Interviewer: What surface does this minibinder cover on its target, a glycosyltransferase from Megamonas funiformis?

The target sequence, possibly one domain of the enzyme, is: LYRKYKPLKETNEYILAIGRSNRDYDWLINEWSEINIKLYIISDEYKPVINIPNNVKIINNISGEEQYPYILGCKLLILPIKDSNICSGDTVLLTAMSFKKTVIITTPSTLAEMYIKDRINGLLVKKTHGELKKLVDMVEKENVNLGELARLSYKKNFSRFVMGKKVGKYIRIDI

The 72-residue starting binder is: MSEETKEIAGRLTREILEYLGYDPEMMEVNDDIFVGSLASAVKVDLIDDGIMPSISDEETEEIKDVIREVLS

Backbone model:
Amino acid sequence: LYRKYKPLKETNEYILAIGRSNRDYDWLINEWSEINIKLYIISDEYKPVINIPNNVKIINNISGEEQYPYILGCKLLILPIKDSNICSGDTVLLTAMSFKKTVIITTPSTLAEMYIKDRINGLLVKKTHGELKKLVDMVEKENVNLGELARLSYKKNFSRFVMGKKVGKYIRIDI
Amino acid sequence: MSEETKEIAGRLTREILEYLGYDPEMMEVNDDIFVGSLASAVKVDLIDDGIMPSISDEETEEIKDVIREVLS
């Protein structure tokens, strides 16, 4: 899978968010007002009611394996979770980890609790104003790349597929 | 970097490897990319904990040297 696809020509020039449900794109875009890196948001369901900065682009009609070139080419992938008690985005997260991408996930979130050890295989950010900018700035300034650790964790998490029981438990609790 | 900070970097490296379930005796190591990713995790922790406000390229290489010693 990883070897079958090629990144976008814009490789390492944008930060990426993907997903149609349980994503807080309003928060993400509001925080992006002070961030000078391109943001691509792949979503068919998001209808912005706020002003979109010039460096933010909402992309529609890109699904499934069509997303892989975007994931391969991104600087970072961000998962802005809306409801912390609903586990969504695990396919996107696991794909990004398998592609050796550094991921930022909002905390608290069930998704982060299942897959991420902060500062090792991914990065957690509180939805407090300014925290995302501080984290993105540090990642860029310090040339942070957790990709190899993310992929190692992915290989371990994939072999522990009894996590289907854990996901079902979280879904039943939330229902 | 101070010797105290290098000691912290070594401890962090061991904690990261333990979390990952890494066994250097069962796996070939010294991949510069893997060392770089471990150094990234160490740097994030040192910065987030306030031990270093930022980390120079020279200091990054010192961290990598500590990591290589742990892996050896």

Designer: It covers a patch of helices and loops, where the target's hydrophobic Ile120, Met138, Val144 and Leu149 lie among charged residues such as Arg119, Glu142 and Lys156. The binder's second helix makes most of the contacts, with help from the first. All structures and binding outcomes here are computational predictions, and none has been measured.

Interviewer: The first round changes the binder's alanine 41 to glycine. What happens?

Designer: Ala41, in the second helix, grazes the target's Arg119, Ile120, Leu146 and Leu149. The variant ranks lower, so the starting design remains the current lead. Glycine keeps only faint contact with Arg119 and Leu146. Losing the methyl group probably costs some packing and helix stability.

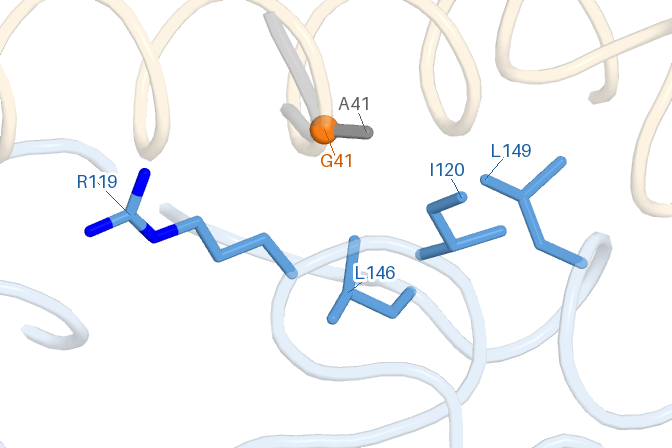
Alanine 41 to glycine, with the old side chain gray, the new residue orange, and target Arg119, Ile120, Leu146 and Leu149 blue. Throughout, dashed lines are the polar contacts of just the one model drawn; only those that persist from model to model count as bonds in the text.

Interviewer: What about phenylalanine 34 to tyrosine?

Designer: Phe34, in the same helix, rests against target Leu149. The ranking hardly moves, and phenylalanine stays. Tyrosine lies against target Glu148 and Leu152 instead, while binder Ser37 gains target Leu146, apparently an even trade.

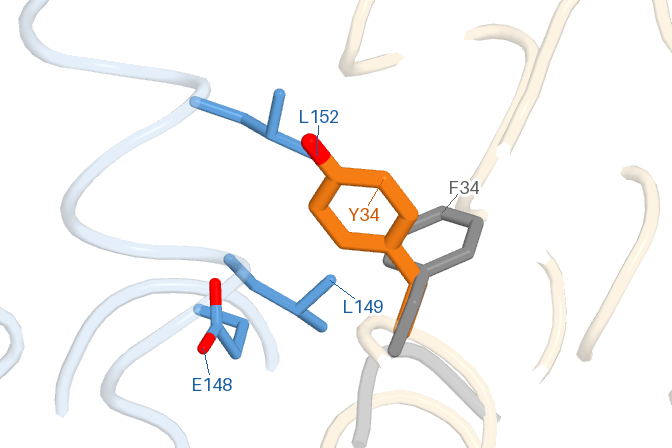
Phenylalanine 34 to tyrosine, with target Glu148, Leu149 and Leu152.

Interviewer: And alanine 41 to proline?

Designer: This replaces the same methyl group at the edge of target Leu146 and Leu149. It is predicted to impair binding severely and is dropped. Proline presses more closely on both leucines, but binder Phe34 loses Leu149, and binder Ser37 loses its hydrogen bonds to the backbone of target Asn145 and Glu148. Proline lacks the amide hydrogen a helix needs, so it probably distorts this stretch.

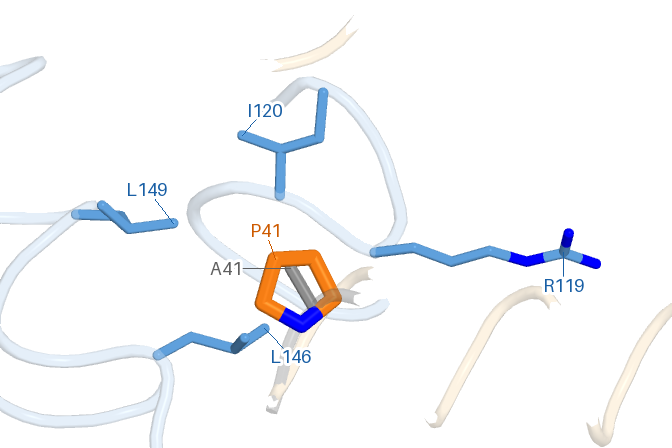
Alanine 41 to proline, with target Arg119, Ile120, Leu146 and Leu149.

Interviewer: How does leucine 20 to methionine fare?

Designer: Leu20, in the first helix, touches target Ile120 and hydrogen-bonds through its backbone to Lys156. The two designs rank about level, so leucine stays. Methionine reaches target Leu149, Leu152 and Ser153, while binder Ser37 loses Leu149. The flexible chain seems to redistribute packing without improving it.

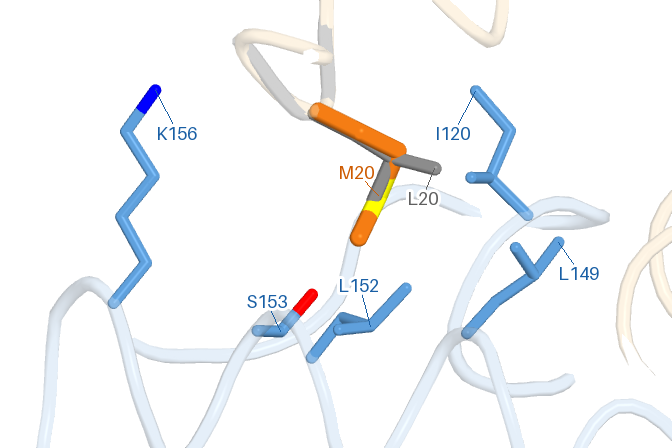
Leucine 20 to methionine, with target Ile120, Leu149, Leu152, Ser153 and Lys156.

Interviewer: What does glycine 21 to tryptophan do?

Designer: Gly21, in the loop after the first helix, only brushes target Lys156. Predicted binding is essentially unchanged, and the substitution is left behind. The ring lies against target Lys156 and Arg160, and the backbone of binder Tyr19 gains a hydrogen bond to Lys156. Contact with such mobile side chains may be worth little.

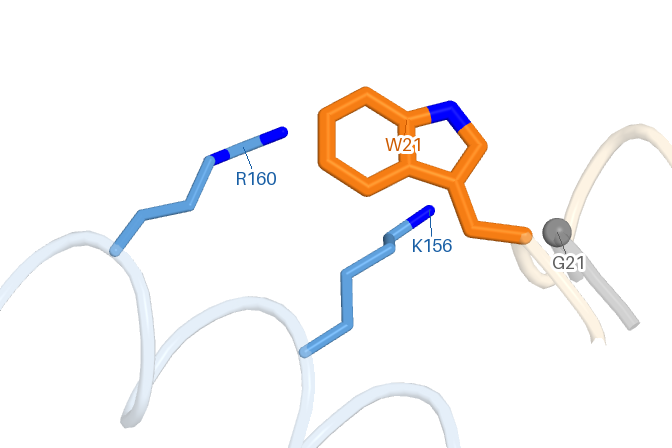
Glycine 21 to tryptophan, with target Lys156 and Arg160.

Interviewer: And isoleucine 55 to lysine?

Designer: Ile55, in a loop beyond the second helix, makes a backbone hydrogen bond to target Glu142. Lysine ranks lower and is not kept. Despite its opposite charge, it scarcely reaches Glu142, and the bond disappears. That loss may outweigh the new contacts of binder Met26 with target Lys155 and Lys156.

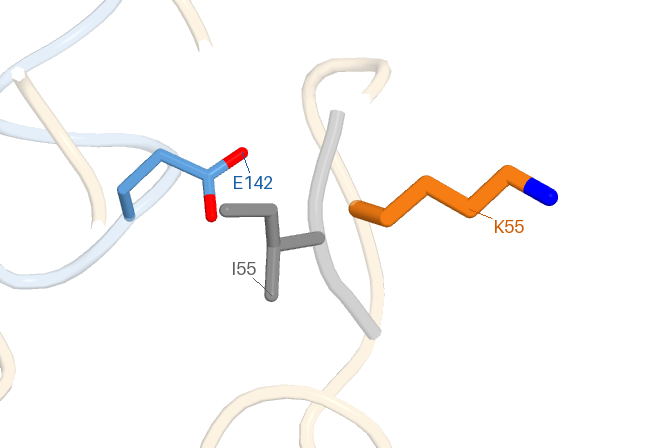
Isoleucine 55 to lysine, with target Glu142.

Interviewer: The next round pairs aspartate 45 to phenylalanine with serine 54 to glutamate. What follows?

Designer: Asp45, in the second helix, forms a salt bridge with target Arg119, while Ser54, in the loop, skims target Lys141 and Glu142. The pair ranks higher and becomes the current lead. Phe45 covers Arg119 and neighboring Ile120, and Glu54 forms a salt bridge with Lys141. Binder Lys43 gains a salt bridge to Glu142, although Ile55 loses its bond there. Added packing or charge pairing could explain the gain, but this round cannot separate the substitutions.

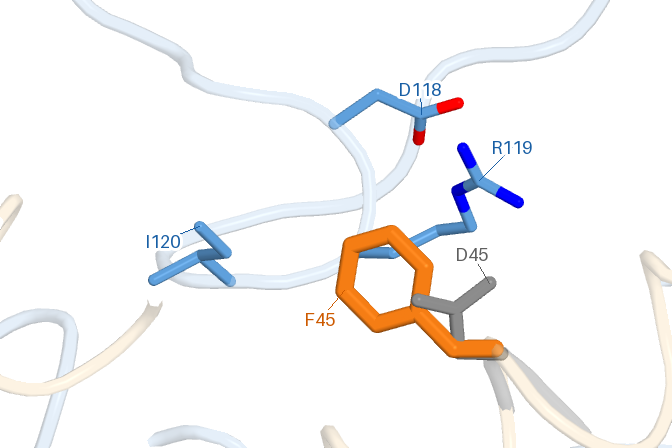
Aspartate 45 to phenylalanine, with target Asp118, Arg119 and Ile120.

Interviewer: What about aspartate 48 to lysine?

Designer: Asp48, a helical turn further on, also has a salt bridge with target Arg119. Reversing the charge is predicted to improve binding, and Lys48 joins the current lead. It still lies against Arg119, but the bridge is gone, and binder Met27 loses contact with target Leu152. The contacts don't explain this gain. One possibility is reduced repulsion within a very acidic stretch of the binder.

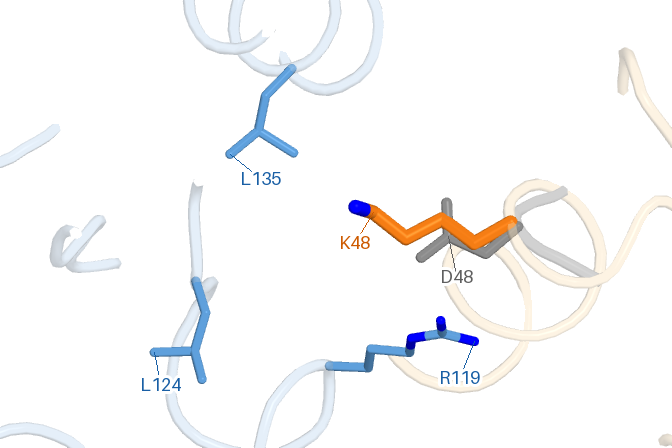
Aspartate 48 to lysine, with target Arg119, Leu124 and Leu135.

Interviewer: And lysine 43 to isoleucine?

Designer: Lys43, in the second helix, holds target Glu142 by a salt bridge and a hydrogen bond to its backbone. The variant ranks about the same, so lysine stays. Isoleucine keeps only the packing on Glu142, and binder Tyr19 loses its backbone bond to target Lys156. Lysine's polar contacts may barely repay the cost of shedding water.

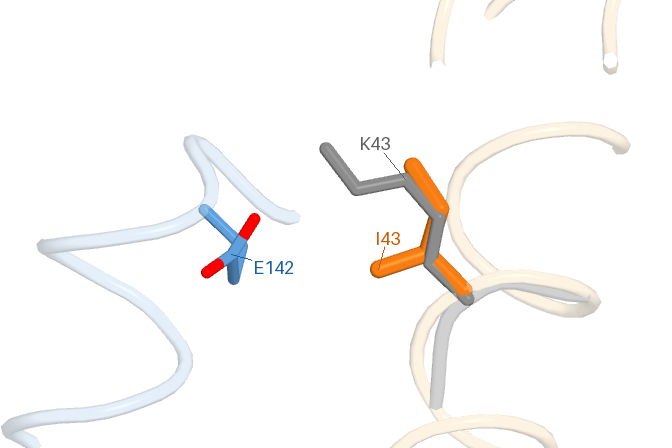
Lysine 43 to isoleucine, with target Glu142.

Interviewer: How does glycine 36 to alanine turn out?

Designer: Gly36, in the second helix, sits just within reach of target Asn145. There is no clear change in rank, and glycine remains. Alanine finds no lasting target contact. A backbone bond to target Lys156 shifts from binder Tyr19 to Gly21, and Ser37 loses its bond to target Glu148, perhaps cancelling any added helix stability.

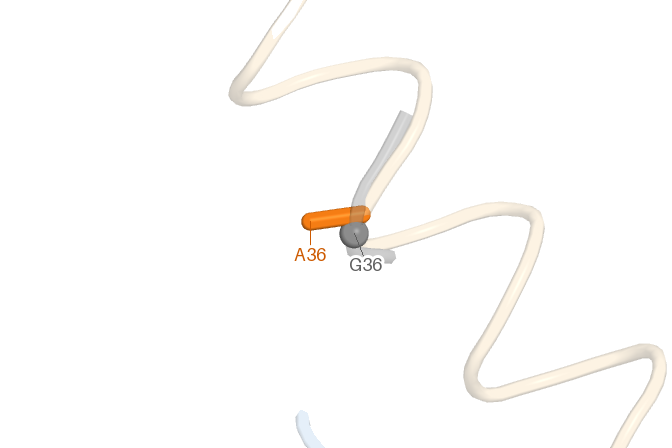
Glycine 36 to alanine, with no target residue close enough to be drawn.

Interviewer: What happens with methionine 27 to aspartate?

Designer: Met27, in the loop between the first two helices, has no persistent target contact in the current lead. Aspartate ranks higher and is carried forward. It touches target Leu152 and forms a salt bridge with Lys156. Binder Gly21 takes over Tyr19's backbone bond to that lysine, Tyr22 meets target Leu152, and Ser37 meets target Leu146. The new charge pair plausibly anchors a loose loop.

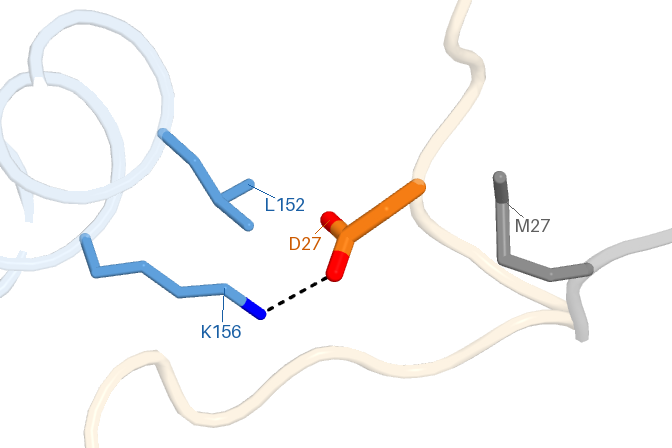
Methionine 27 to aspartate, with the old binder laid onto the new pose beside target Leu152 and Lys156.

Interviewer: And serine 37 to tyrosine together with alanine 41 to glutamate?

Designer: Ser37 hydrogen-bonds to the backbone of target Asn145 and Glu148 and nestles against Leu146 and Leu149, which binder Ala41 also grazes. This design ranks far lower and is discarded. It cannot be placed reliably on the target, so its contacts are unknown. A bulky ring in a close fit, a charge beside leucines, or both could be responsible.

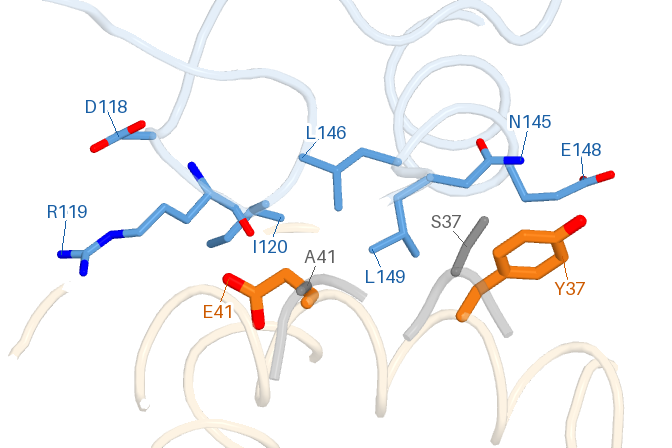
Serine 37 to tyrosine and alanine 41 to glutamate, with target Arg119, Ile120, Asn145, Leu146, Glu148 and Leu149.

Interviewer: What about changing phenylalanine 45 to aspartate, the starting residue?

Designer: Phe45 lies across target Arg119 and Ile120. The reversal leaves the ranking about where it is, and phenylalanine stays. Aspartate gives up Ile120 but restores the salt bridge with Arg119, so the two interactions seem interchangeable here. That hints that Glu54 contributes to the earlier paired gain, though binder positions 27 and 48 now differ too.

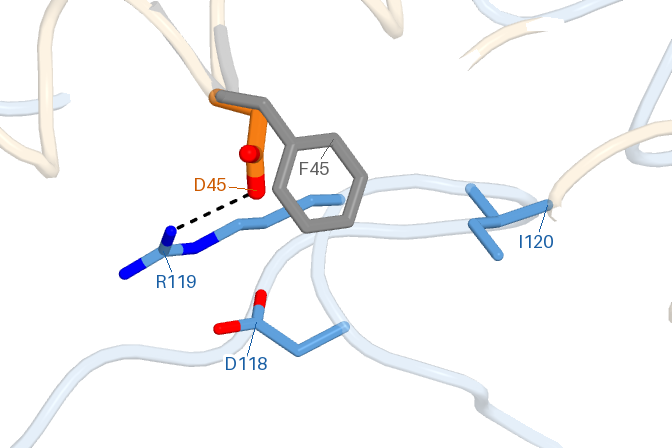
Phenylalanine 45 to aspartate, with target Asp118, Arg119 and Ile120.

Interviewer: How about tyrosine 19 to serine with glutamate 54 to tryptophan?

Designer: Tyr19, in the first helix, leans on target Lys117 and Ile120, and Glu54 pairs with target Lys141. Predicted binding holds about steady, and neither substitution is kept. Ser19 makes a backbone hydrogen bond to Lys117, while Trp54 lies along Lys141 without a salt bridge. Neither old side chain looks essential, although opposing effects could be cancelling.

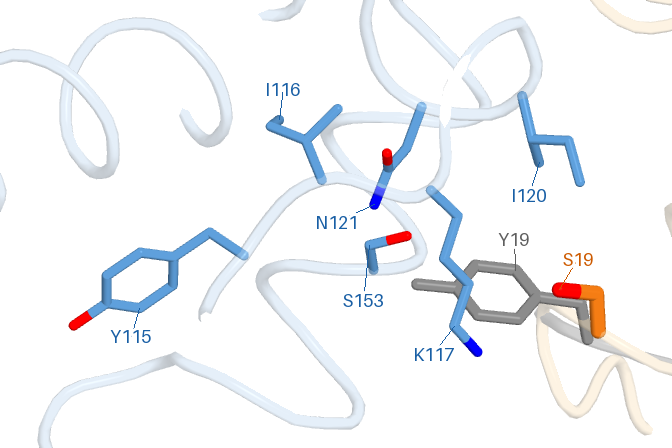
Tyrosine 19 to serine, with target residues including Tyr115, Lys117 and Ile120.

Interviewer: And serine 37 to tyrosine with isoleucine 55 to aspartate?

Designer: Ser37 bonds to the target backbone at Asn145 and Glu148, and in the current lead Ile55 again has its backbone bond to target Glu142. The pair is predicted to impair binding greatly and is dropped. Tyr37 touches target Asn145, Glu148 and Leu149 without serine's hydrogen bonds, and binder Tyr22, Ile33 and Ser40 lose packing contacts. Asp55 keeps the backbone bond and meets target Lys141, and binder Lys48 reaches target Met138, but Glu54 comes close to the like-charged Glu142. Tyrosine may wedge the helix away. It appears in two steep drops, but never alone, so its blame is uncertain.

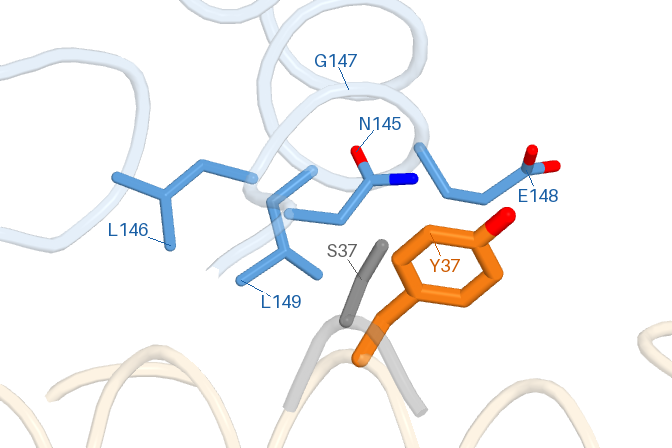
Serine 37 to tyrosine, with target Asn145, Leu146, Gly147, Glu148 and Leu149.

Interviewer: What comes of isoleucine 16 to lysine with leucine 20 to tryptophan?

Designer: Both first-helix residues touch target Ile120, and Leu20 now also contacts Leu149 and Leu152. The result ranks far lower, leaving the current lead in place. Lys16 still meets Ile120, while Trp20 keeps leucine's partners, adds target Ser153 and Lys156, and hydrogen-bonds to Ser153. However, binder Gly21, Tyr22 and Ser37 each lose a contact, and Lys48 approaches the positive charge of target Arg119. A charge against Ile120 or an oversized ring could each unsettle the fit.

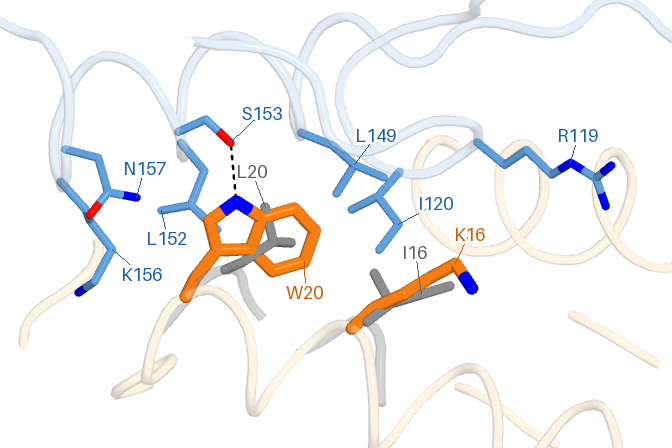
Isoleucine 16 to lysine and leucine 20 to tryptophan, with target residues including Ile120, Leu149, Leu152, Ser153 and Lys156.

Interviewer: Which design is best overall?

Designer: It combines methionine 27 to aspartate, aspartate 45 to phenylalanine, aspartate 48 to lysine and serine 54 to glutamate. It ranks far higher than the start, and its interface is predicted with confidence.

Its sequence is: MSEETKEIAGRLTREILEYLGYDPEMDEVNDDIFVGSLASAVKVFLIKDGIMPEISDEETEEIKDVIREVLS

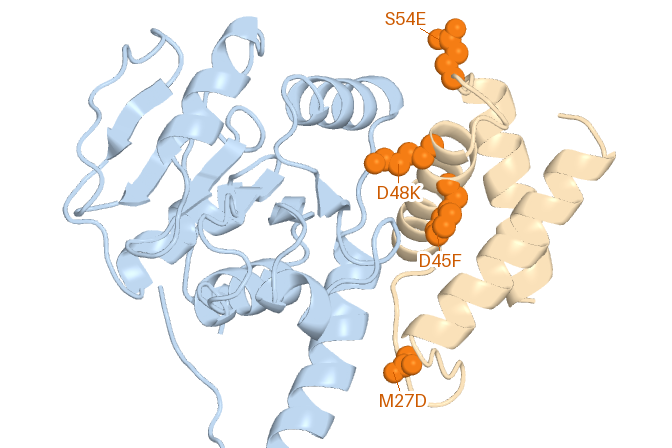
The whole final complex, with the target pale blue, the binder pale orange and the side chains that differ from the start as orange spheres.

Interviewer: So what does this target want from a binder?

Designer: The predictions favor a closely seated second helix, with small Ser37 and Ser40 bonding to the target backbone around Asn145, and alanine at 41. Around them, the binder's hydrophobic Ile16, Leu20, Phe34 and Leu38 cover target Ile120, Leu149 and Leu152, while its Val44 and Ile47 cover target Met138. They also favor aspartate at 27, facing target Lys156, and lysine over aspartate at 48. Positions 43 and 45, and possibly 54, accept either charge pairing or packing.

They disfavor glycine or proline at 41 and lysine at 55. On the evidence of paired substitutions only, they also caution against large aromatic rings at 20 and 37, lysine at 16, and acids at 41 and 55.